Engineer: The target is a DUF3168 domain-containing protein from Paenarthrobacter: MASLPSALLWLIEYLDNNLTEEVRGEVPRNRPTVFVMVTTAGGDDRTSVTAAPQLLVESWADTILNAEALARKVDGLVGAAHGVTIDGVYCKGARRFGLPYESPVPESDAARYRQLVSLTFRRTE

The starting nanobody, numbered sequentially along its chain, is: QVQLQESGGGLVQAGGSLRLSCAASGSDSSPFAYGWYRQAPGKQREFVAISFEKDETYAGSVKGRFTISRDNAKNTVYLQMNSLEPEDTAVYYCNVAINGQNYWGQGTQVTVSA

Computed backbone of the complex, before any changes:
Amino acid sequence: MASLPSALLWLIEYLDNNLTEEVRGEVPRNRPTVFVMVTTAGGDDRTSVTAAPQLLVESWADTILNAEALARKVDGLVGAAHGVTIDGVYCKGARRFGLPYESPVPESDAARYRQLVSLTFRRTE
Amino acid sequence: QVQLQESGGGLVQAGGSLRLSCAASGSDSSPFAYGWYRQAPGKQREFVAISFEKDETYAGSVKGRFTISRDNAKNTVYLQMNSLEPEDTAVYYCNVAINGQNYWGQGTQVTVSA
């Protein structure tokens, strides 16, 4: 029985298809000035993994205003993800926790906004 | 069905303290993340604080004065608000993420008089 694909990889591909900014699963060694990063936000409950893991989406930029603008664009794209199919995987729902919020990067001049999101999927035939 | 019970708001003089609470019930799953937001009259809702995993992040305007904390056994989040200023006057909302779902409280009024 085929398992559903990684929610992380699906969201990276979705955002990458819809943004001109680079979308990554980790901070790149040669960091772009403006980029989006998506990582798995862990849960502390084994049973919550079976439902819909949380993803952490970060919008990085050179200024707070630019990071906020990117975060608003990302927020809109996540809100529009339901109904989209990528490689046979249909997004049944996309939920945003709260609003994008400023989260300064320790020991860096980079500006960063963060948002927790969760996606649910099904396979298409 | 998830229910959120907010409490702890009220009227306080500048320099005073209040502690807000928000308890989540009605779900088999534990909350993953808790947040506090606030909305002053005529303004948009703004971020105050968030707690998920070991990460606690605060809005710059409240950092050092406000502390978010959680009691996982009670599925409850708290916001300890110290050194309150008139500019902190707002309706405060808790926001809770449970099992991929996002829930907002009804809000509790905090009023800080000069």

Analyst: Every structure and every effect on binding here is a computational prediction, not a measurement.

Engineer: If the starting design acquires A33L, which way does binding move?

Analyst: Downward, by the prediction. The binder's A33, in CDR1, rests against target F97. With leucine there, the design cannot be placed reliably, perhaps because the larger side chain crowds the surrounding arrangement. The starting design remains the current lead.

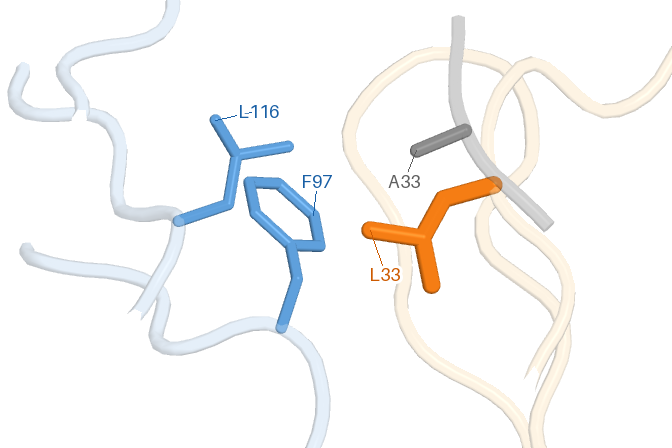
A33L near target F97 and L116, with the old side chain gray, the new one orange and target residues blue. Only one of the repeated predictions is pictured each time, with dashes for its possible hydrogen bonds; the discussion ignores those that don't recur across predictions.

Engineer: Where does T57Y stand relative to the current lead?

Analyst: Behind it in predicted binding. T57, in CDR2, lies against the target loop at Y101 and S103. A tyrosine ring may be too bulky there, though the variant's position is too uncertain to tell.

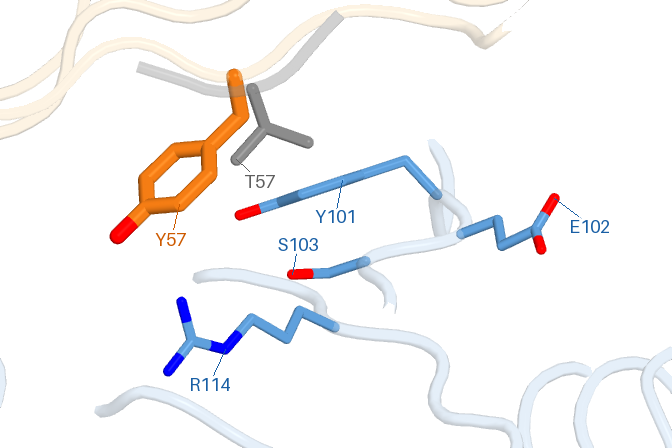
T57Y, overlaid on the earlier pose, near target Y101, S103 and R114.

Engineer: Is F32I/Y34G/G35I/D55N favourable or unfavourable?

Analyst: Strongly unfavourable, as modelled. In CDR1, F32 covers target A41, G42, Q54 and L116, while Y34 and G35 only graze target F97. In CDR2, D55 forms a salt bridge with target R114. Losing both the F32 ring and that charge could be costly, but no dependable complex emerges, and the edits cannot be separated.

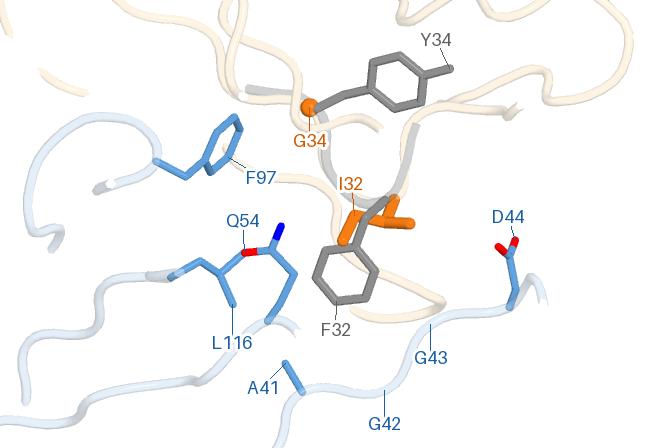
F32I and Y34G, overlaid on the earlier pose, near target A41, Q54, F97 and L116.

Engineer: Which way does binding go with S30G/F32L/T57I/Q101S?

Analyst: It is predicted to fall. S30 has no lasting contact, but the other edits replace the F32 ring, the T57 hydroxyl and CDR3's Q101, which hydrogen-bonds to target R95. Serine may be too short to reach that arginine, although the binding geometry is unresolved.

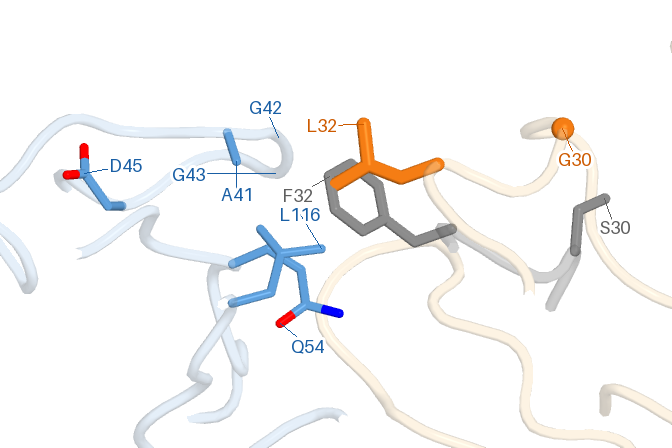
F32L and S30G near target A41, G42, Q54 and L116.

Engineer: How does G35S/T57R/Q101F compare with the current lead?

Analyst: Far behind, computationally, and without a trustworthy placement. G35S adds a side chain near target F97, T57R brings positive charge near target R114, and phenylalanine cannot make Q101's hydrogen bond to target R95. Any of these might contribute.

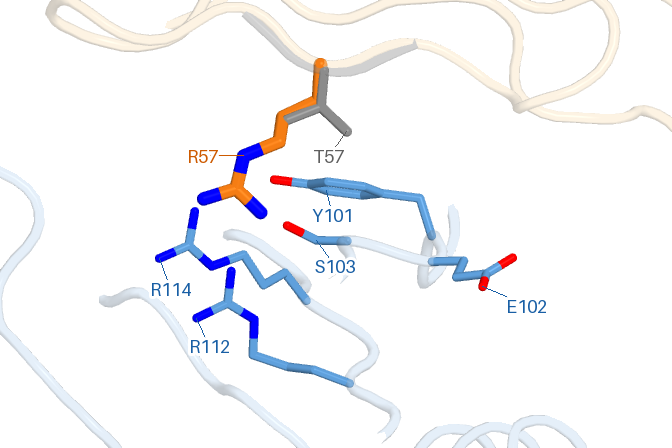
T57R, overlaid on the earlier pose, near target Y101, S103, R112 and R114.

Engineer: Does Y34M/N95M/N99S help or hurt?

Analyst: It is expected to hurt badly. Binder Y34 and N99 only brush the target, but N95, in CDR3, touches target F97 and hydrogen-bonds to the backbone of G98. Methionine lacks the amide for that bond, making it a plausible cause, though no reliable structure shows this.

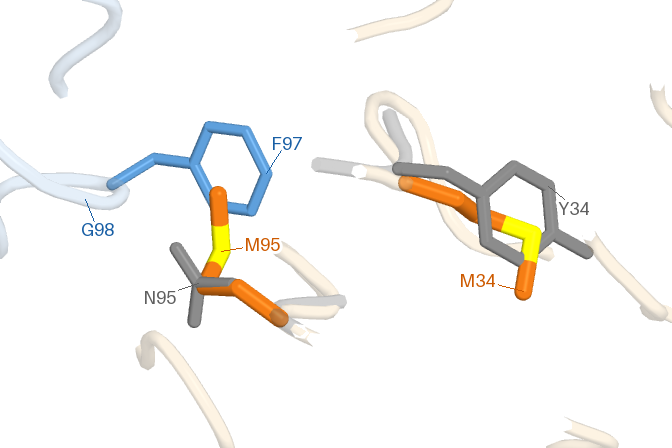
N95M and Y34M, overlaid on the earlier pose, near target F97 and G98.

Engineer: What happens to binding with F52W/T57N/Q101D?

Analyst: It rises sharply in the prediction, and this becomes the current lead. In CDR2, W52 keeps the phenylalanine's contacts with target L56 and L116, reaches A41, and hydrogen-bonds to Y101, as its ring NH allows. N57 stays against target Y101 and S103 and adds a hydrogen bond to S103. D101 turns the hydrogen bond with target R95 into a salt bridge.

Binder D55 also gains hydrogen bonds to target Y101 and S103, while binder E53 loses its hold on target G42. Better polar pairing probably explains the gain, but no single edit can take the credit.

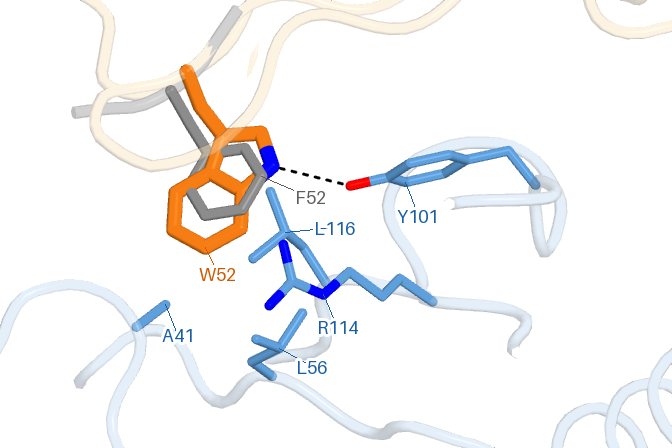
F52W among target A41, L56, Y101 and L116.

Engineer: Where does F32H stand against the current lead?

Analyst: Behind, as predicted. Histidine hydrogen-bonds to target Q54 but gives up phenylalanine's contacts with A41, G42 and L116. The new bond apparently does not repay the lost coverage of this largely nonpolar patch.

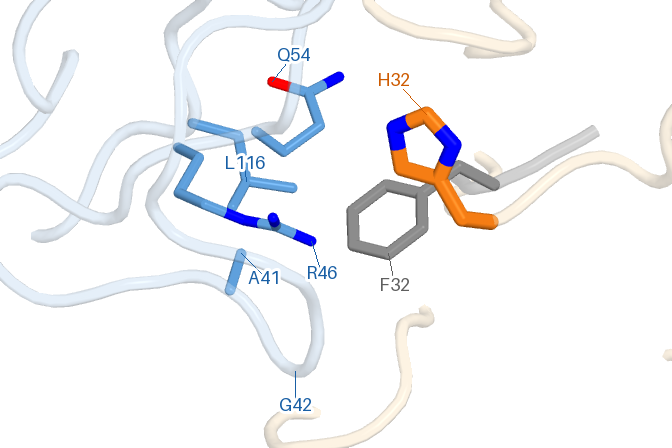
F32H near target A41, G42, Q54 and L116.

Engineer: Is K54L/V96F/G100W favourable or unfavourable?

Analyst: Very unfavourable, according to the prediction. In CDR3, W100 settles against target A52, P53 and S118, where glycine made only glancing contact, and F96 merely grazes target F97, as valine did. In CDR2, L54 loses the lysine's slight contacts, and D55 loses its bond to target S103 and its packing against Y101. The added bulk may disturb the fit elsewhere.

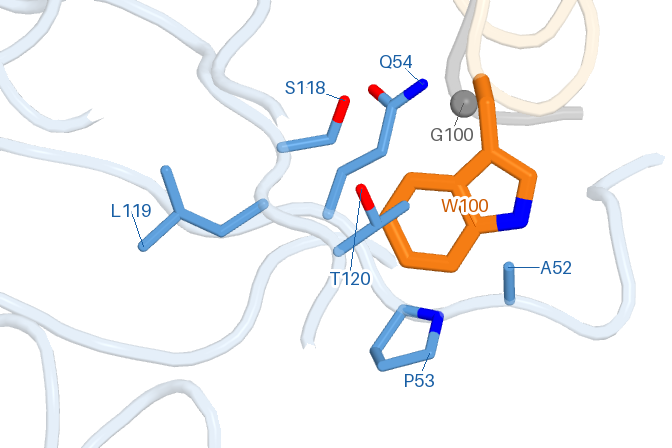
G100W near target A52, P53, Q54 and S118.

Engineer: If the current lead takes on I50P/A97P/D101F/N102L, how does binding move?

Analyst: Steeply downward, most likely, with no credible complex predicted. I50, in CDR2, lies against target F97 and Y101, and binder A97 also touches F97. Prolines at those positions could distort the binder's strands. The other edits remove D101's salt bridge to target R95 and the N102 amide that bonds to the backbone of target R96.

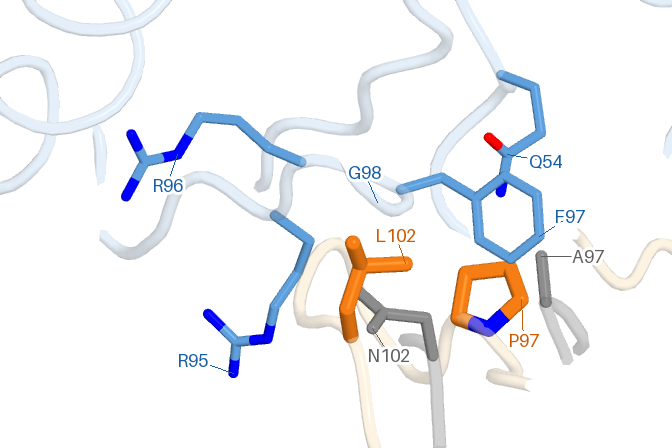
N102L and A97P, overlaid on the earlier pose, near target R95, R96, F97 and G98.

Engineer: Where does F32L/D55L/A97S rank?

Analyst: Far behind the current lead in expected binding, and its position on the target is unclear. Leucine cannot supply D55's salt bridge to target R114 or its hydrogen bonds to Y101 and S103. The design also loses the F32 ring and puts a polar group against target F97, so the cost may be shared.

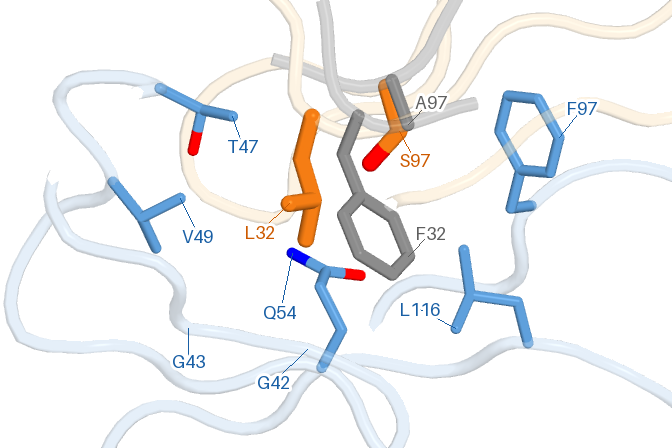
F32L and A97S near target G42, Q54, F97 and L116.

Engineer: Is F32W good or bad for binding?

Analyst: Bad, as modelled. Tryptophan keeps contact with target Q54 and L116 but leaves A41 and G42. Binder N99 gains a backbone hydrogen bond to target Q54, while D55 loses its bond to target S103 and its packing against Y101. With these neighbours, the larger ring seems to fit less well.

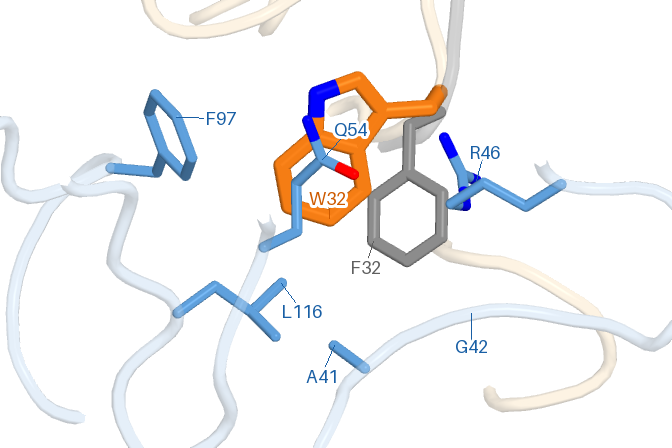
F32W near target A41, G42, Q54 and L116.

Engineer: Which direction does binding take with K54M/N95Y/A97F?

Analyst: A large drop is predicted. The new phenylalanine at binder position 97 reaches beyond target F97 to Q54, L116 and V117. However, Y95 loses the asparagine's bond to the target G98 backbone, and M54 makes no lasting contact. Binder Y37 also stops packing against target L99, and D55 lets go of target Y101. The bigger rings may be propping the surfaces apart.

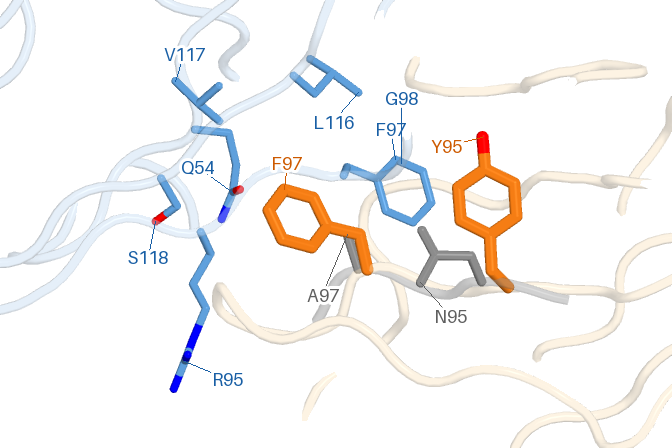
A97F and N95Y near target Q54, F97, G98, L116 and V117.

Engineer: How does G100P stand relative to the current lead?

Analyst: Ahead in predicted binding, so it becomes the current lead. Like glycine, proline only skims target A52, R95 and S118, but neighbouring binder N99 gains a hydrogen bond to target Q54. Proline restricts the backbone, so it may hold CDR3 in a shape that suits the target.

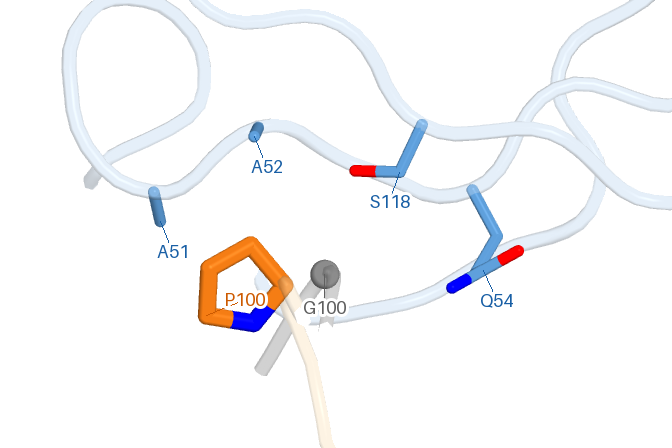
G100P near target A51, A52, Q54 and S118.

Engineer: Is G35R favourable or unfavourable?

Analyst: Heavily unfavourable, computationally. G35 sits at the fringe of target F97. With arginine, the nanobody is modelled in a different pose, where R35 hydrogen-bonds to target Y14, N18 and the A80 backbone. The original interface probably has no room for so long a side chain.

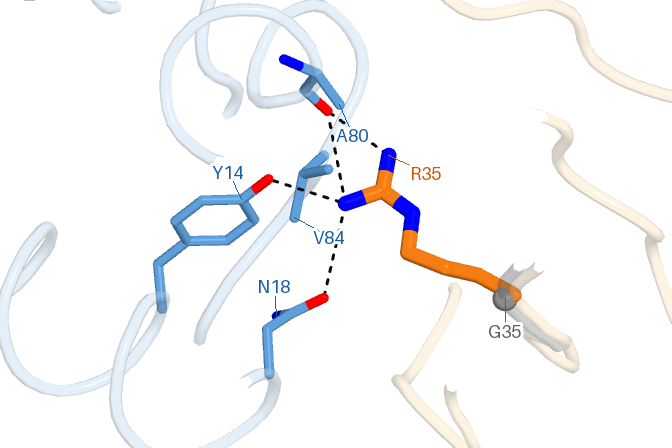
G35R near target Y14, N18, A80 and V84, with the earlier binder overlaid on the variant's pose.

Engineer: If the current lead acquires F32W/A33L/D55E/Y58R, which way does binding move?

Analyst: Upward, by the prediction, making this the current lead. The binder shifts on the target. W32 meets target Q54, F97 and L116 instead of reaching A41 and G42, and L33 rests on L116 where alanine touched F97. E55 preserves the aspartate's bonds to target Y101, S103 and R114. R58, like the tyrosine, has no steady contact.

In the framework, Q44 and R45 now engage target R72, and R45 also meets L99. In exchange, binder I50, W52 and N57 lose contact with target F97, L56 and Y101, respectively. F32W and A33L each lowered predicted binding alone in earlier designs, so context matters. The shift may make room for both, with the longer glutamate keeping its partners in reach, but no edit is isolated here.

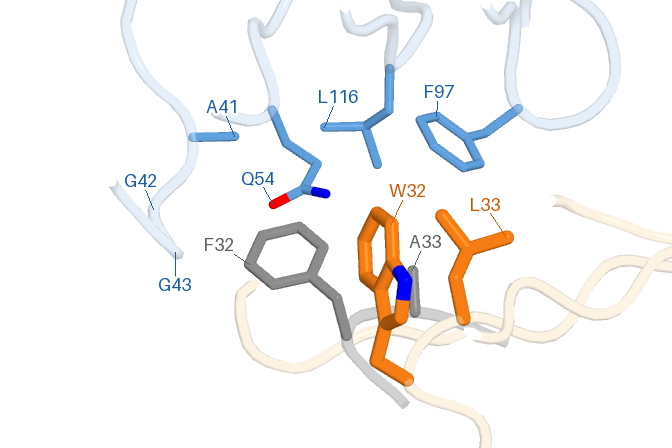
F32W and A33L near target Q54, F97 and L116.

Engineer: Where does I50F/K54R/A59L/P100D stand?

Analyst: Far behind the current lead, as computed, with no settled placement. In the current lead, I50 touches target Y101, K54 bonds to the target A41 backbone, A59 grazes target E102, and P100 both touches and hydrogen-bonds to target R95. Extra bulk in CDR2 or loss of the proline's rigidity could be responsible.

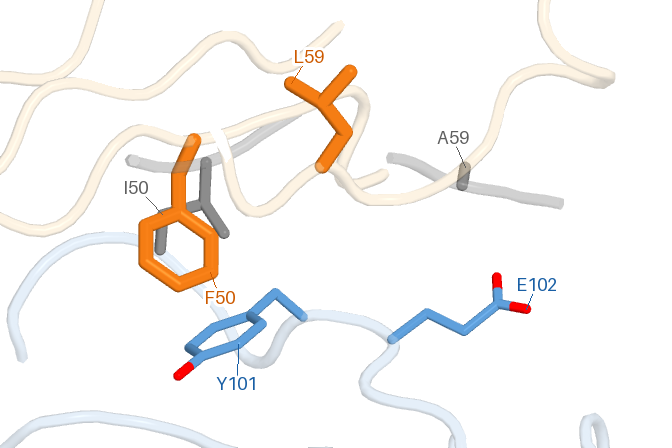
I50F and A59L, overlaid on the earlier pose, near target Y101 and E102.

Engineer: Is N102G favourable or unfavourable?

Analyst: Strongly unfavourable in the prediction, which gives no dependable complex. Binder N102 hydrogen-bonds to the backbone of target R96 and G98 and lies against F97. Glycine removes the side chain and loosens the loop, suggesting that this asparagine anchors CDR3.

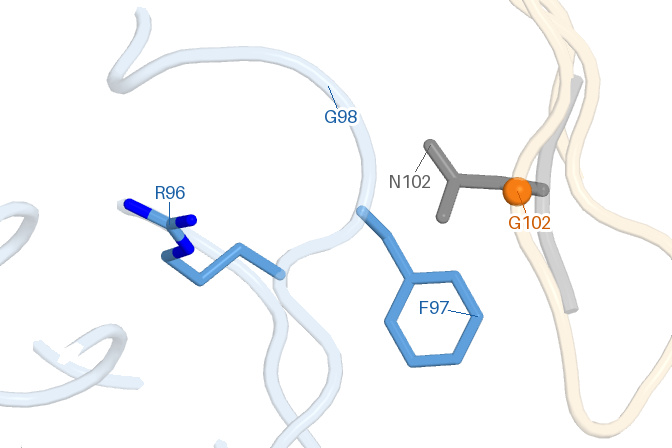
N102G, overlaid on the earlier pose, near target R96, F97 and G98.

Engineer: Which design is best overall?

Analyst: The one carrying F32W/A33L/F52W/D55E/T57N/Y58R/G100P/Q101D. Its interface is confidently modelled, and its predicted binding is far better than the starting design's: QVQLQESGGGLVQAGGSLRLSCAASGSDSSPWLYGWYRQAPGKQREFVAISWEKEENRAGSVKGRFTISRDNAKNTVYLQMNSLEPEDTAVYYCNVAINPDNYWGQGTQVTVSA

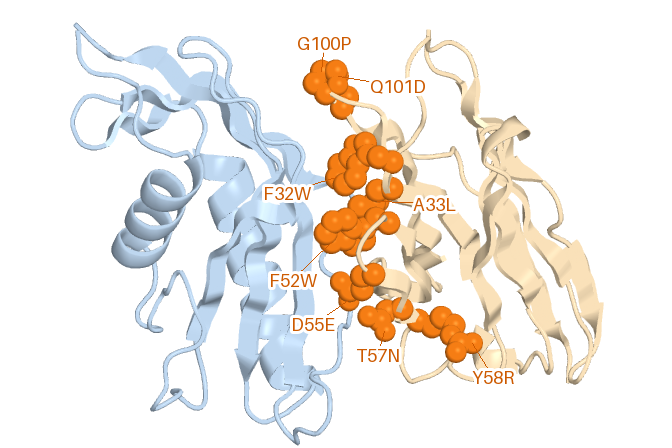
The final complex, with the target pale blue, the binder pale orange and side chains that differ from the start as orange spheres.

Engineer: What does this target want from a binder?

Analyst: The predictions favor a close fit along target residues 95 to 103. Binder N95, N102 and framework Y37 hydrogen-bond to the backbone there, small A97 sits against target F97, and binder F47, I50 and W104 supply nonpolar contact.

They also favor acidic side chains at binder positions 55 and 101, facing target R114 and R95, and aromatic rings at 32 and 52 over target L116. Tryptophan at 52 adds a hydrogen bond, while tryptophan at 32 and leucine at 33 are favored only together with the other edits in the shifted pose. A compact polar residue seems to suit 57, and proline suits 100.

They argue against bulk at binder positions 35, 57 and 97, removing the acid at 55, and replacing the asparagines at 95 and 102. Much of that evidence comes from combined edits, so the firmest warnings are the single edits G35R and N102G.